Q: The target is an AraC family transcriptional regulator from an unclassified Vibrio, possibly just one domain: MKTQTLEPFKIAYIRLTGPYGEGIPQAMEKIGEWAKSHDIPDANRVHIFHDDPDVTPAEACRADIGMMVPEDVETPHDIALQEIPAGEYATLRKIVTEFSQYGEMWQNLMEQIEASDSHMGDGPCFELYHTCDEQATDVSVYISLCNDQSSQKQQA

The starting minibinder is: GFELLRMFSVPIGKNKWMGMIILRDDDGNKYLIEALEDKNGKVLEISVYRLDEDYDKEFIFTIKF

A model of the two together, with the target as the first chain:
């Protein structure tokens, strides 16, 4: 299992509430237009899906659609800021050419954690898109790991 | 031709994903393709939309497999 210690970093994002997928193209475009007007490179896009769609009703599911930004950036009222916490993360990185590969990456990483002595922590699980290449997507998936046994999840 | 602008997937259930592709044609028109996948990554259904200047989707057609 590959692990990485992350320094904390900020993302500028739009939170979408509703069926996963709804509003994402609009959110991506809005973040990109804002970044361009502020000379922030359109790179290091971050997606966070907070809710399990098998448990949470579709209209209540929350997705954060965002981008890594400098520490001191200011955003308009309709673009929020959050910090991805420092810590230990399990990670996989691939050049993706088919969308079926995203689910495979998440499942593979979850299986590696289950086979290890490590446990999922209370921090975020997220996708980091390193490039916006016309032919391929360079993406990492991250799962927060527990720093001690008291943080173990009960509902695996 | 078509230019690939974005390709990603979203979770829609345990072991269920919907692929999303944003394309641009030679005239600058943008399209969204949603691909519903089964648990093995097999595409069951494709829906195609045109994206207007506000990125609102306009349904064109669906194919079921």
């Amino acid at each position: 299992m590959k692990t990485q210690t992350l320094e904390p970093f900020k993302i500028a994002y739009i939170r979408l509430t509703g069926p996963y997928g709804e509003g994402i193209p609009q959110a991506m475009e809005k973040i990109g237009e804002w970044a361009k007007s502020h000379d922030i490179p359109d790179a290091n896009r971050v997606h966070i899906f907070h809710d399990d769609p098998d448990v949470t009703p579709a209209e209540a599911c929350r997705a954060d659609i965002g981008m890594m930004v400098p520490e001191d950036v200011e955003t308009p009222h309709d673009i929020a800021l959050q910090e991805i916490p420092a810590g230990e993360y399990a990670t996989l990185r691939k050049i993706v050419t088919e969308f079926s590969q995203y689910g495979e990456m998440w499942q593979n990483l979850m299986e590696q954690i289950e086979a290890s002595d490590s446990h999922m922590g209370d921090g975020p699980c997220f996708e980091l898109y390193h490039t916006c290449d016309e032919q391929a997507t360079d993406v990492s998936v991250y799962i927060s790991l527990c720093n001690d046994q008291s943080s173990q999840k009960q509902q695996a | 031709g078509f230019e690939l602008l974005r390709m990603f997937s979203v979770p829609i259930g345990k072991n269920k994903w919907m692929g999303m592709i944003i394309l641009r044609d030679d005239d600058g028109n943008k399209y969204l393709i949603e691909a519903l996948e089964d648990k093995n990554g097999k595409v069951l259904e494709i829906s195609v939309y045109r994206l207007d200047e506000d990125y609102d989707k306009e349904f064109i057609f669906t194919i079921k497999f």

A: All structures and binding effects here come from computation, not measurement.

Q: The first trial changes binder Gly13 to Val, in strand 1, where glycine grazes target Pro53 and Asp54. What happens?

A: It ranks lower. Valine rests against Pro53, but its branched side chain may strain a backbone that suits glycine. The starting design stays the baseline.

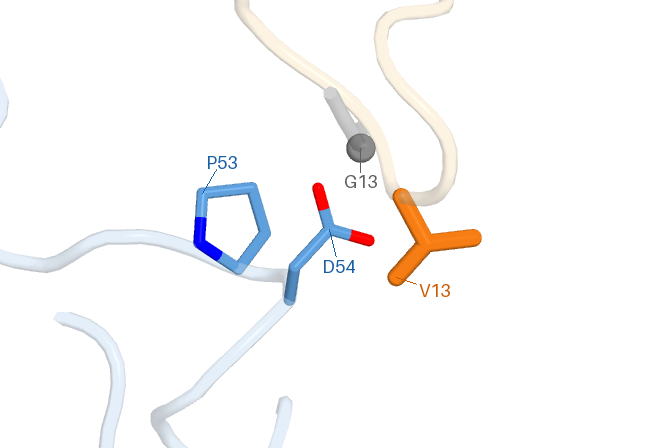
Gly13 to Val near target Pro53 and Asp54, with old side chains gray, new ones orange and target residues blue. Each close-up shows one of several predicted models, with close polar atoms joined by dashes; the text goes by what most predictions agree on, which may be fewer bonds.

Q: Binder Ile21, in strand 2, lies against target Phe99. What about Ile21 to Trp?

A: That is predicted to impair binding. Tryptophan still meets only Phe99, so its bulk may crowd the site without adding a partner.

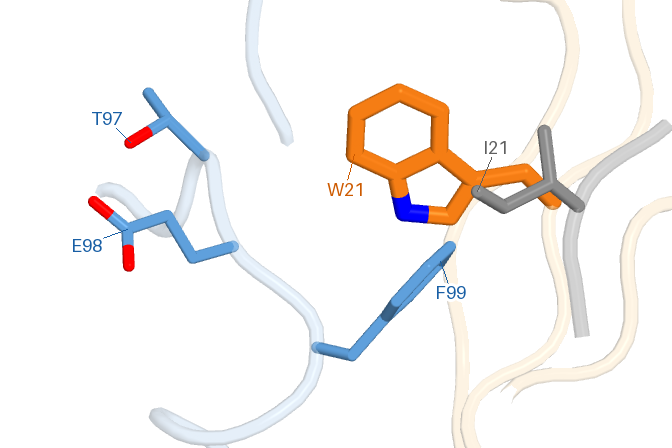
Ile21 to Trp beside target Thr97, Glu98 and Phe99.

Q: And Asp54 to Asn, in a binder loop that brushes target Gln26?

A: The ranking is essentially unchanged. Asparagine is just as peripheral, suggesting this charge matters little.

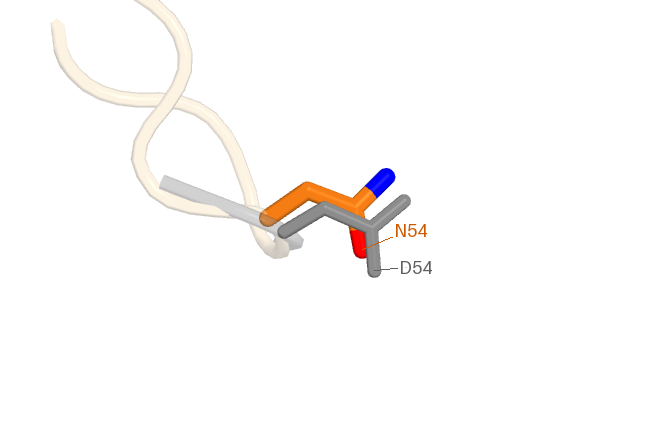
Asp54 to Asn, with no target residue close enough to draw.

Q: Binder Arg6, in strand 1, touches target Met28 and forms a salt bridge with Asp42, but sits near positively charged Arg45. How does Arg6 to Trp fare?

A: The predicted effect is neutral. Tryptophan contacts target Met28, Arg45 and Cys132. New packing and relief from repulsion may offset the lost salt bridge.

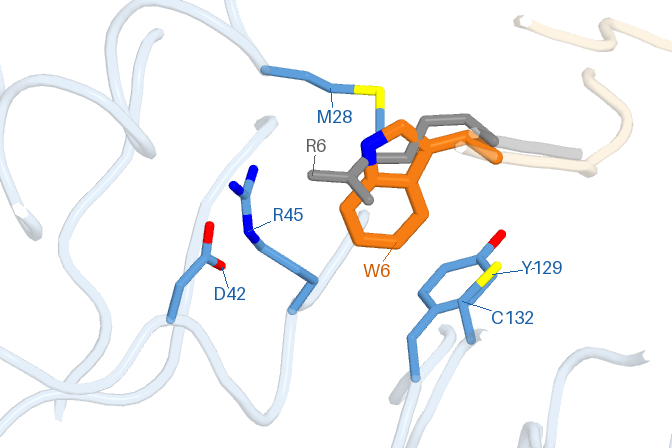
Arg6 to Trp among target Met28, Asp42, Arg45, Tyr129 and Cys132.

Q: Its neighbor Met7 lies along target Val96, Thr97 and Glu98, with a backbone hydrogen bond to Tyr102. What does Met7 to Glu do?

A: It is predicted to improve binding and enters the baseline. Glutamate gives up those contacts, touching target Phe99 and hydrogen bonding to Thr137 instead. A side chain that accepts hydrogen bonds may suit this spot.

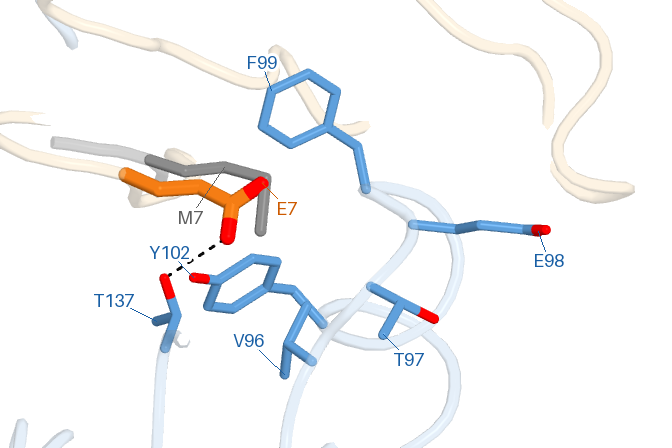
Met7 to Glu with target Val96, Thr97, Glu98, Phe99, Tyr102 and Thr137.

Q: Next come Met20 to Arg and Tyr55 to Leu together. Binder Met20, in strand 2, covers target Gly21 and Pro25. Tyr55, in strand 5, contacts target Pro25, Gln26 and Glu29, hydrogen bonding to the latter two.

A: This pair is less likely to bind, by the model. Arginine only skims the target, while leucine keeps the packing and the backbone bond to Gln26 but cannot hydrogen bond to Glu29. Either loss could be responsible.

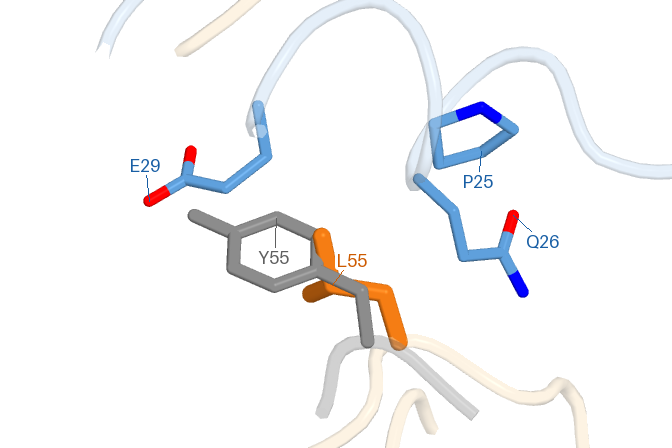
Tyr55 to Leu against target Pro25, Gln26 and Glu29.

Q: What about Glu7 to Tyr with Met20 to Tyr? In the baseline, the glutamate meets target Phe99 and Thr137, and the methionine meets Gly21 and Pro25.

A: The predicted effect is strongly negative. Binder Tyr7 hydrogen bonds to the target backbone from Thr97 to Phe99, but binder Tyr20 misses Pro25, and binder Val10 and Pro11 each lose a contact. The two rings may unsettle the fit, though neither can be singled out.

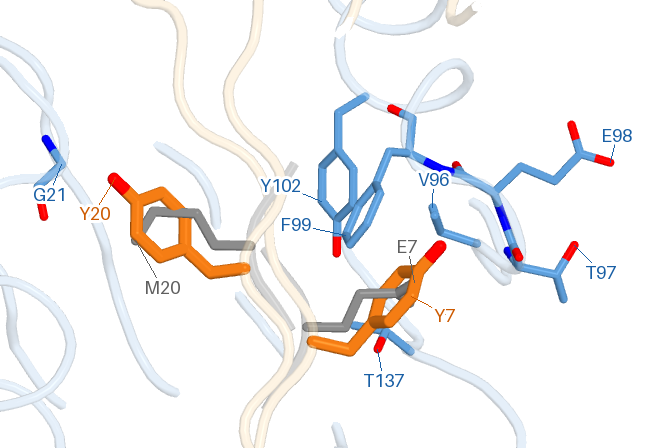
Glu7 to Tyr and Met20 to Tyr with target Gly21, Val96 through Phe99, Tyr102 and Thr137.

Q: Suppose the only change is Tyr55 to His, where the binder's tyrosine spans target Pro25, Gln26 and Glu29?

A: It ranks far lower. Histidine loses the Pro25 contact and the hydrogen bond to Glu29, although binder Lys30 gains a salt bridge there. Leucine also lacked that hydrogen bond, so tyrosine's reach and hydroxyl probably matter.

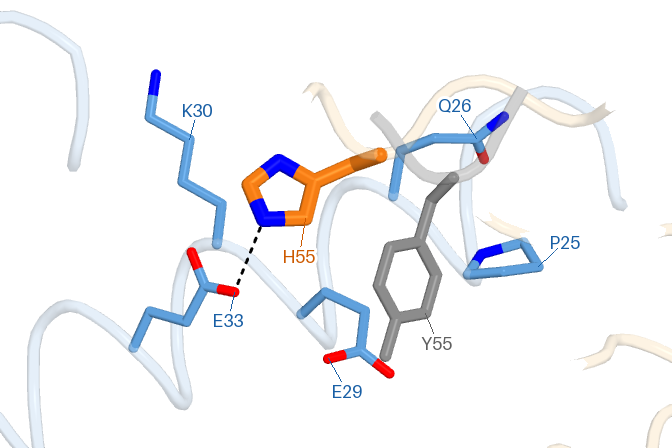
Tyr55 to His near target Pro25, Gln26, Glu29, Lys30 and Glu33.

Q: Another trial combines Leu4 to Val and Glu37 to Leu. Binder Leu4, in strand 1, grazes target Gln135. Glu37, in strand 3, touches target Phe99 and hydrogen bonds to the Ser100 backbone.

A: The design is more likely to bind, by the model, and both changes join the baseline. Valine remains marginal, while leucine nestles against Phe99 and Ser100. Nonpolar cover for the aromatic ring is a plausible reason, but the two changes are not tested separately.

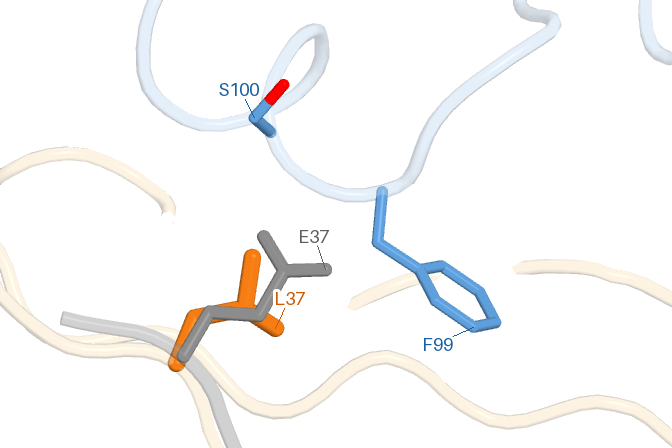
Glu37 to Leu beside target Phe99 and Ser100.

Q: Binder Glu3, early in strand 1, hardly reaches target Gln135. Does Glu3 to Lys matter?

A: The ranking barely moves. Lysine forms a salt bridge with target Glu134, perhaps too exposed to contribute much.

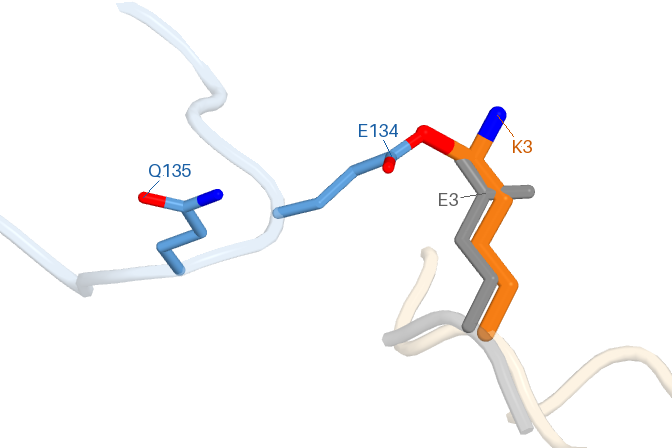
Glu3 to Lys near target Glu134 and Gln135.

Q: What about Gly19 to Ile, in binder strand 2, where glycine makes only glancing contact with target Phe99?

A: The predicted effect is positive, and Ile19 enters the baseline. It fits against target Phe99 and Tyr102, probably filling a gap with a nonpolar side chain well suited to strands. Binder Glu7 switches its hydrogen bond from Thr137 to Tyr102, and binder Ser9 gains one to target Glu127.

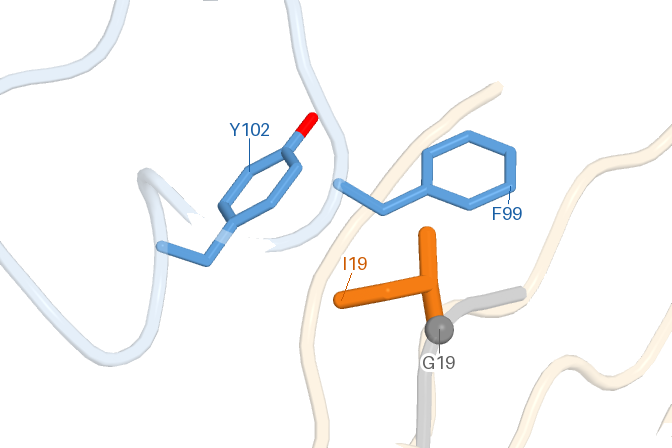
Gly19 to Ile against target Phe99 and Tyr102.

Q: Now Arg6 to Phe with Phe8 to Tyr, both in binder strand 1. Arg6 contacts target Met28 and Asp42, while Phe8 sits among target Ile24, Met28, His47 and Tyr129.

A: Together they are predicted to impair binding. Phe6 trades the salt bridge for contact with target Arg45 and Cys132, and Tyr8 keeps the same neighbors. Since tryptophan was tolerated at position 6, the added hydroxyl in a largely nonpolar pocket is the likelier cause, though it is not isolated.

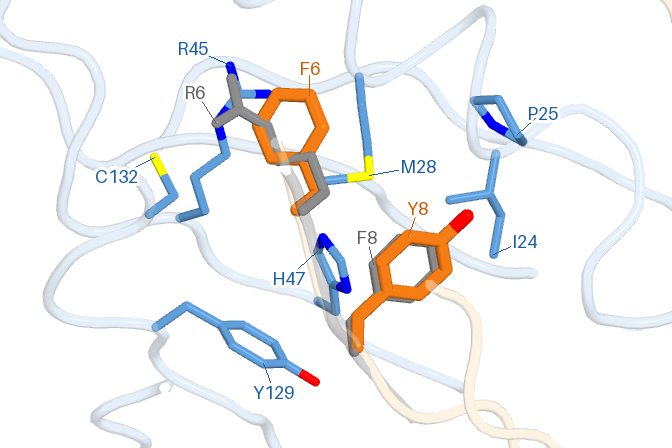
Arg6 to Phe and Phe8 to Tyr with target Ile24, Pro25, Met28, Arg45, His47, Tyr129 and Cys132.

Q: How does Met20 to Gln do alone, given that the binder's methionine covers target Gly21 and Pro25?

A: It ranks about level, so methionine stays. Glutamine hydrogen bonds to the Gly21 backbone, which may compensate for the lost packing.

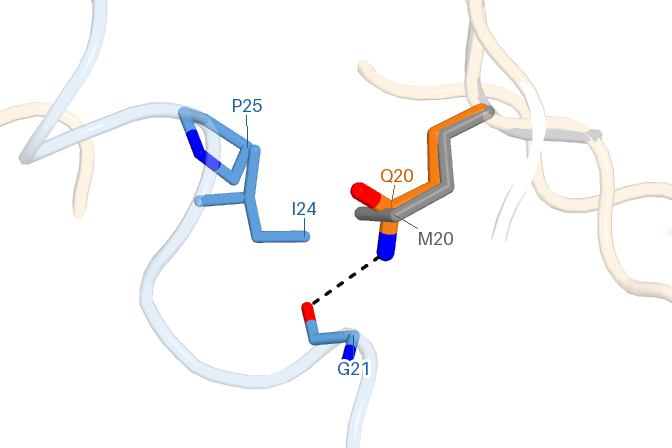
Met20 to Gln near target Gly21, Ile24 and Pro25.

Q: Binder Val10, in strand 1, is tucked against target Tyr20, Gly21 and Phe49. What follows from Val10 to Thr?

A: It is much less likely to bind, by the model, which cannot place the binder reliably. Threonine has nearly valine's shape, so the probable cost is a hydroxyl in a nonpolar site.

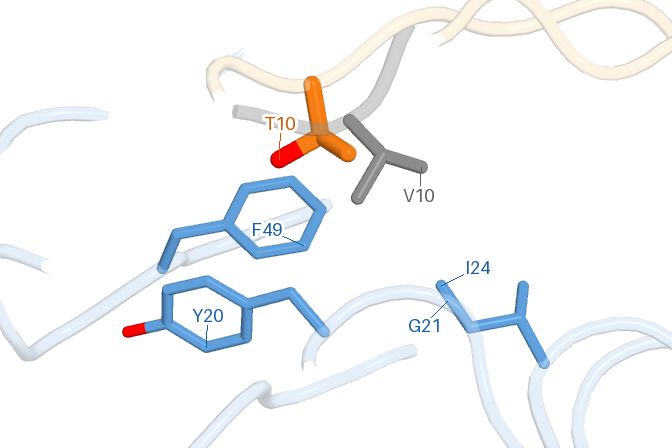
Val10 to Thr overlaid on the baseline pose, with target Tyr20, Gly21, Ile24 and Phe49.

Q: And Phe8 to Leu with Asp54 to Val? Binder Phe8 occupies the pocket of target Ile24, Met28, His47 and Tyr129, while the binder's loop residue Asp54 skims Gln26.

A: The pair ranks far lower, and its position on the target is uncertain. Leucine may underfill the pocket. Position 54 tolerated asparagine, but valine could still disturb that loop.

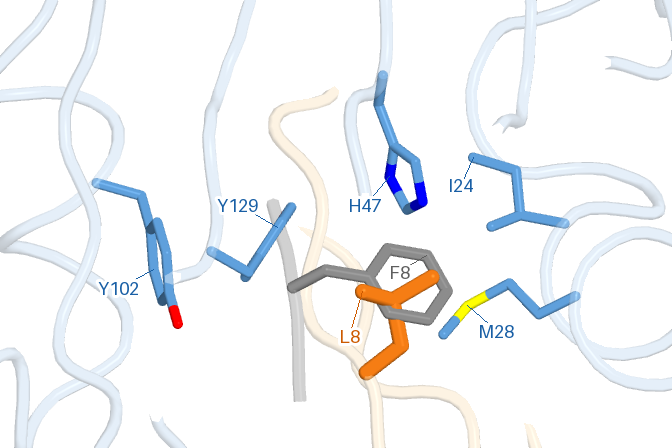
Phe8 to Leu with target Ile24, Met28, His47, Tyr102 and Tyr129.

Q: Glu3 to Lys comes up again, on the baseline containing Ile19. The binder's glutamate still just brushes target Gln135.

A: The predicted effect is negligible. This time lysine finds no lasting partner, suggesting its earlier salt bridge is dispensable.

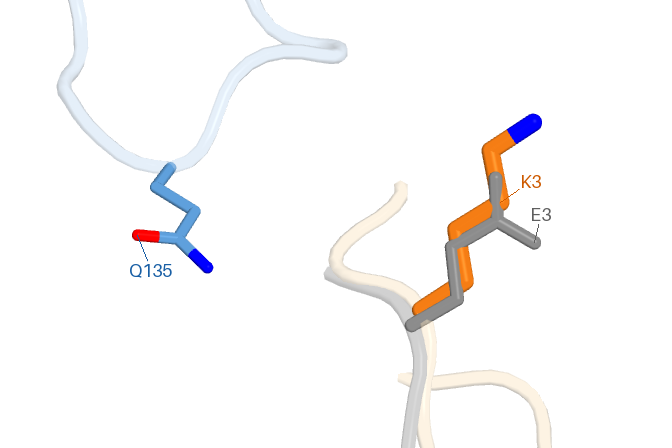
Glu3 to Lys near target Gln135.

Q: Binder Asp56, in strand 5, hydrogen bonds to target Gln26. What about Asp56 to Asn?

A: It ranks much the same and is not kept. Asparagine only grazes Gln26, so that bond seems to add little.

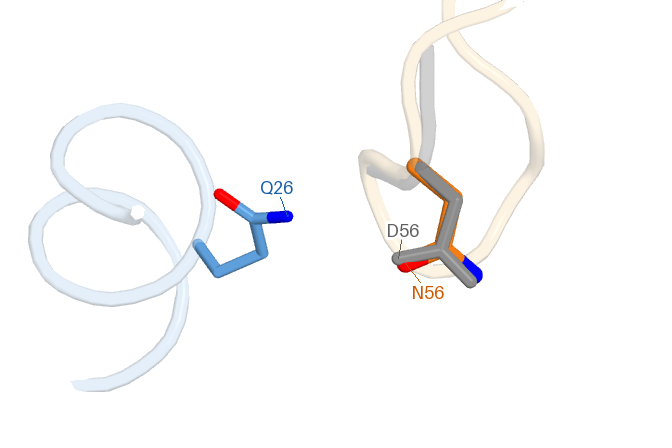
Asp56 to Asn beside target Gln26.

Q: Which design is best overall?

A: The one carrying Leu4 to Val, Met7 to Glu, Gly19 to Ile and Glu37 to Leu. It ranks far above the start, with a confidently predicted interface: GFEVLREFSVPIGKNKWMIMIILRDDDGNKYLIEALLDKNGKVLEISVYRLDEDYDKEFIFTIKF

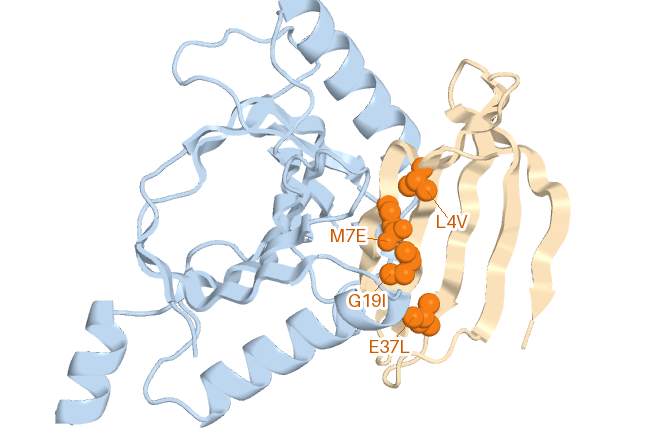
The final complex, with the target pale blue, the binder pale orange and side chains differing from the start as orange spheres.

Q: What does this target want from a binder?

A: The predictions favor nonpolar anchors in strand 1: Phe8 in the pocket of target Ile24, Met28, His47 and Tyr129, and Val10 against target Tyr20 and Phe49. They also favor medium-sized aliphatic side chains around target Phe99 and Tyr102, supplied by binder Ile19, Ile21 and probably Leu37.

The preferred polar groups have specific partners: binder Glu7 with target Tyr102, Ser9 with target Glu127, and Tyr55 with target Glu29 while also covering Pro25. Binder positions 3, 6, 20, 54 and 56 each tolerate at least one substitute without a predicted gain.

The predictions argue against a hydroxyl at binder position 10, valine at 13, tryptophan at 21 and a shorter side chain at 55. Paired changes also suggest, less firmly, avoiding leucine or tyrosine in place of Phe8.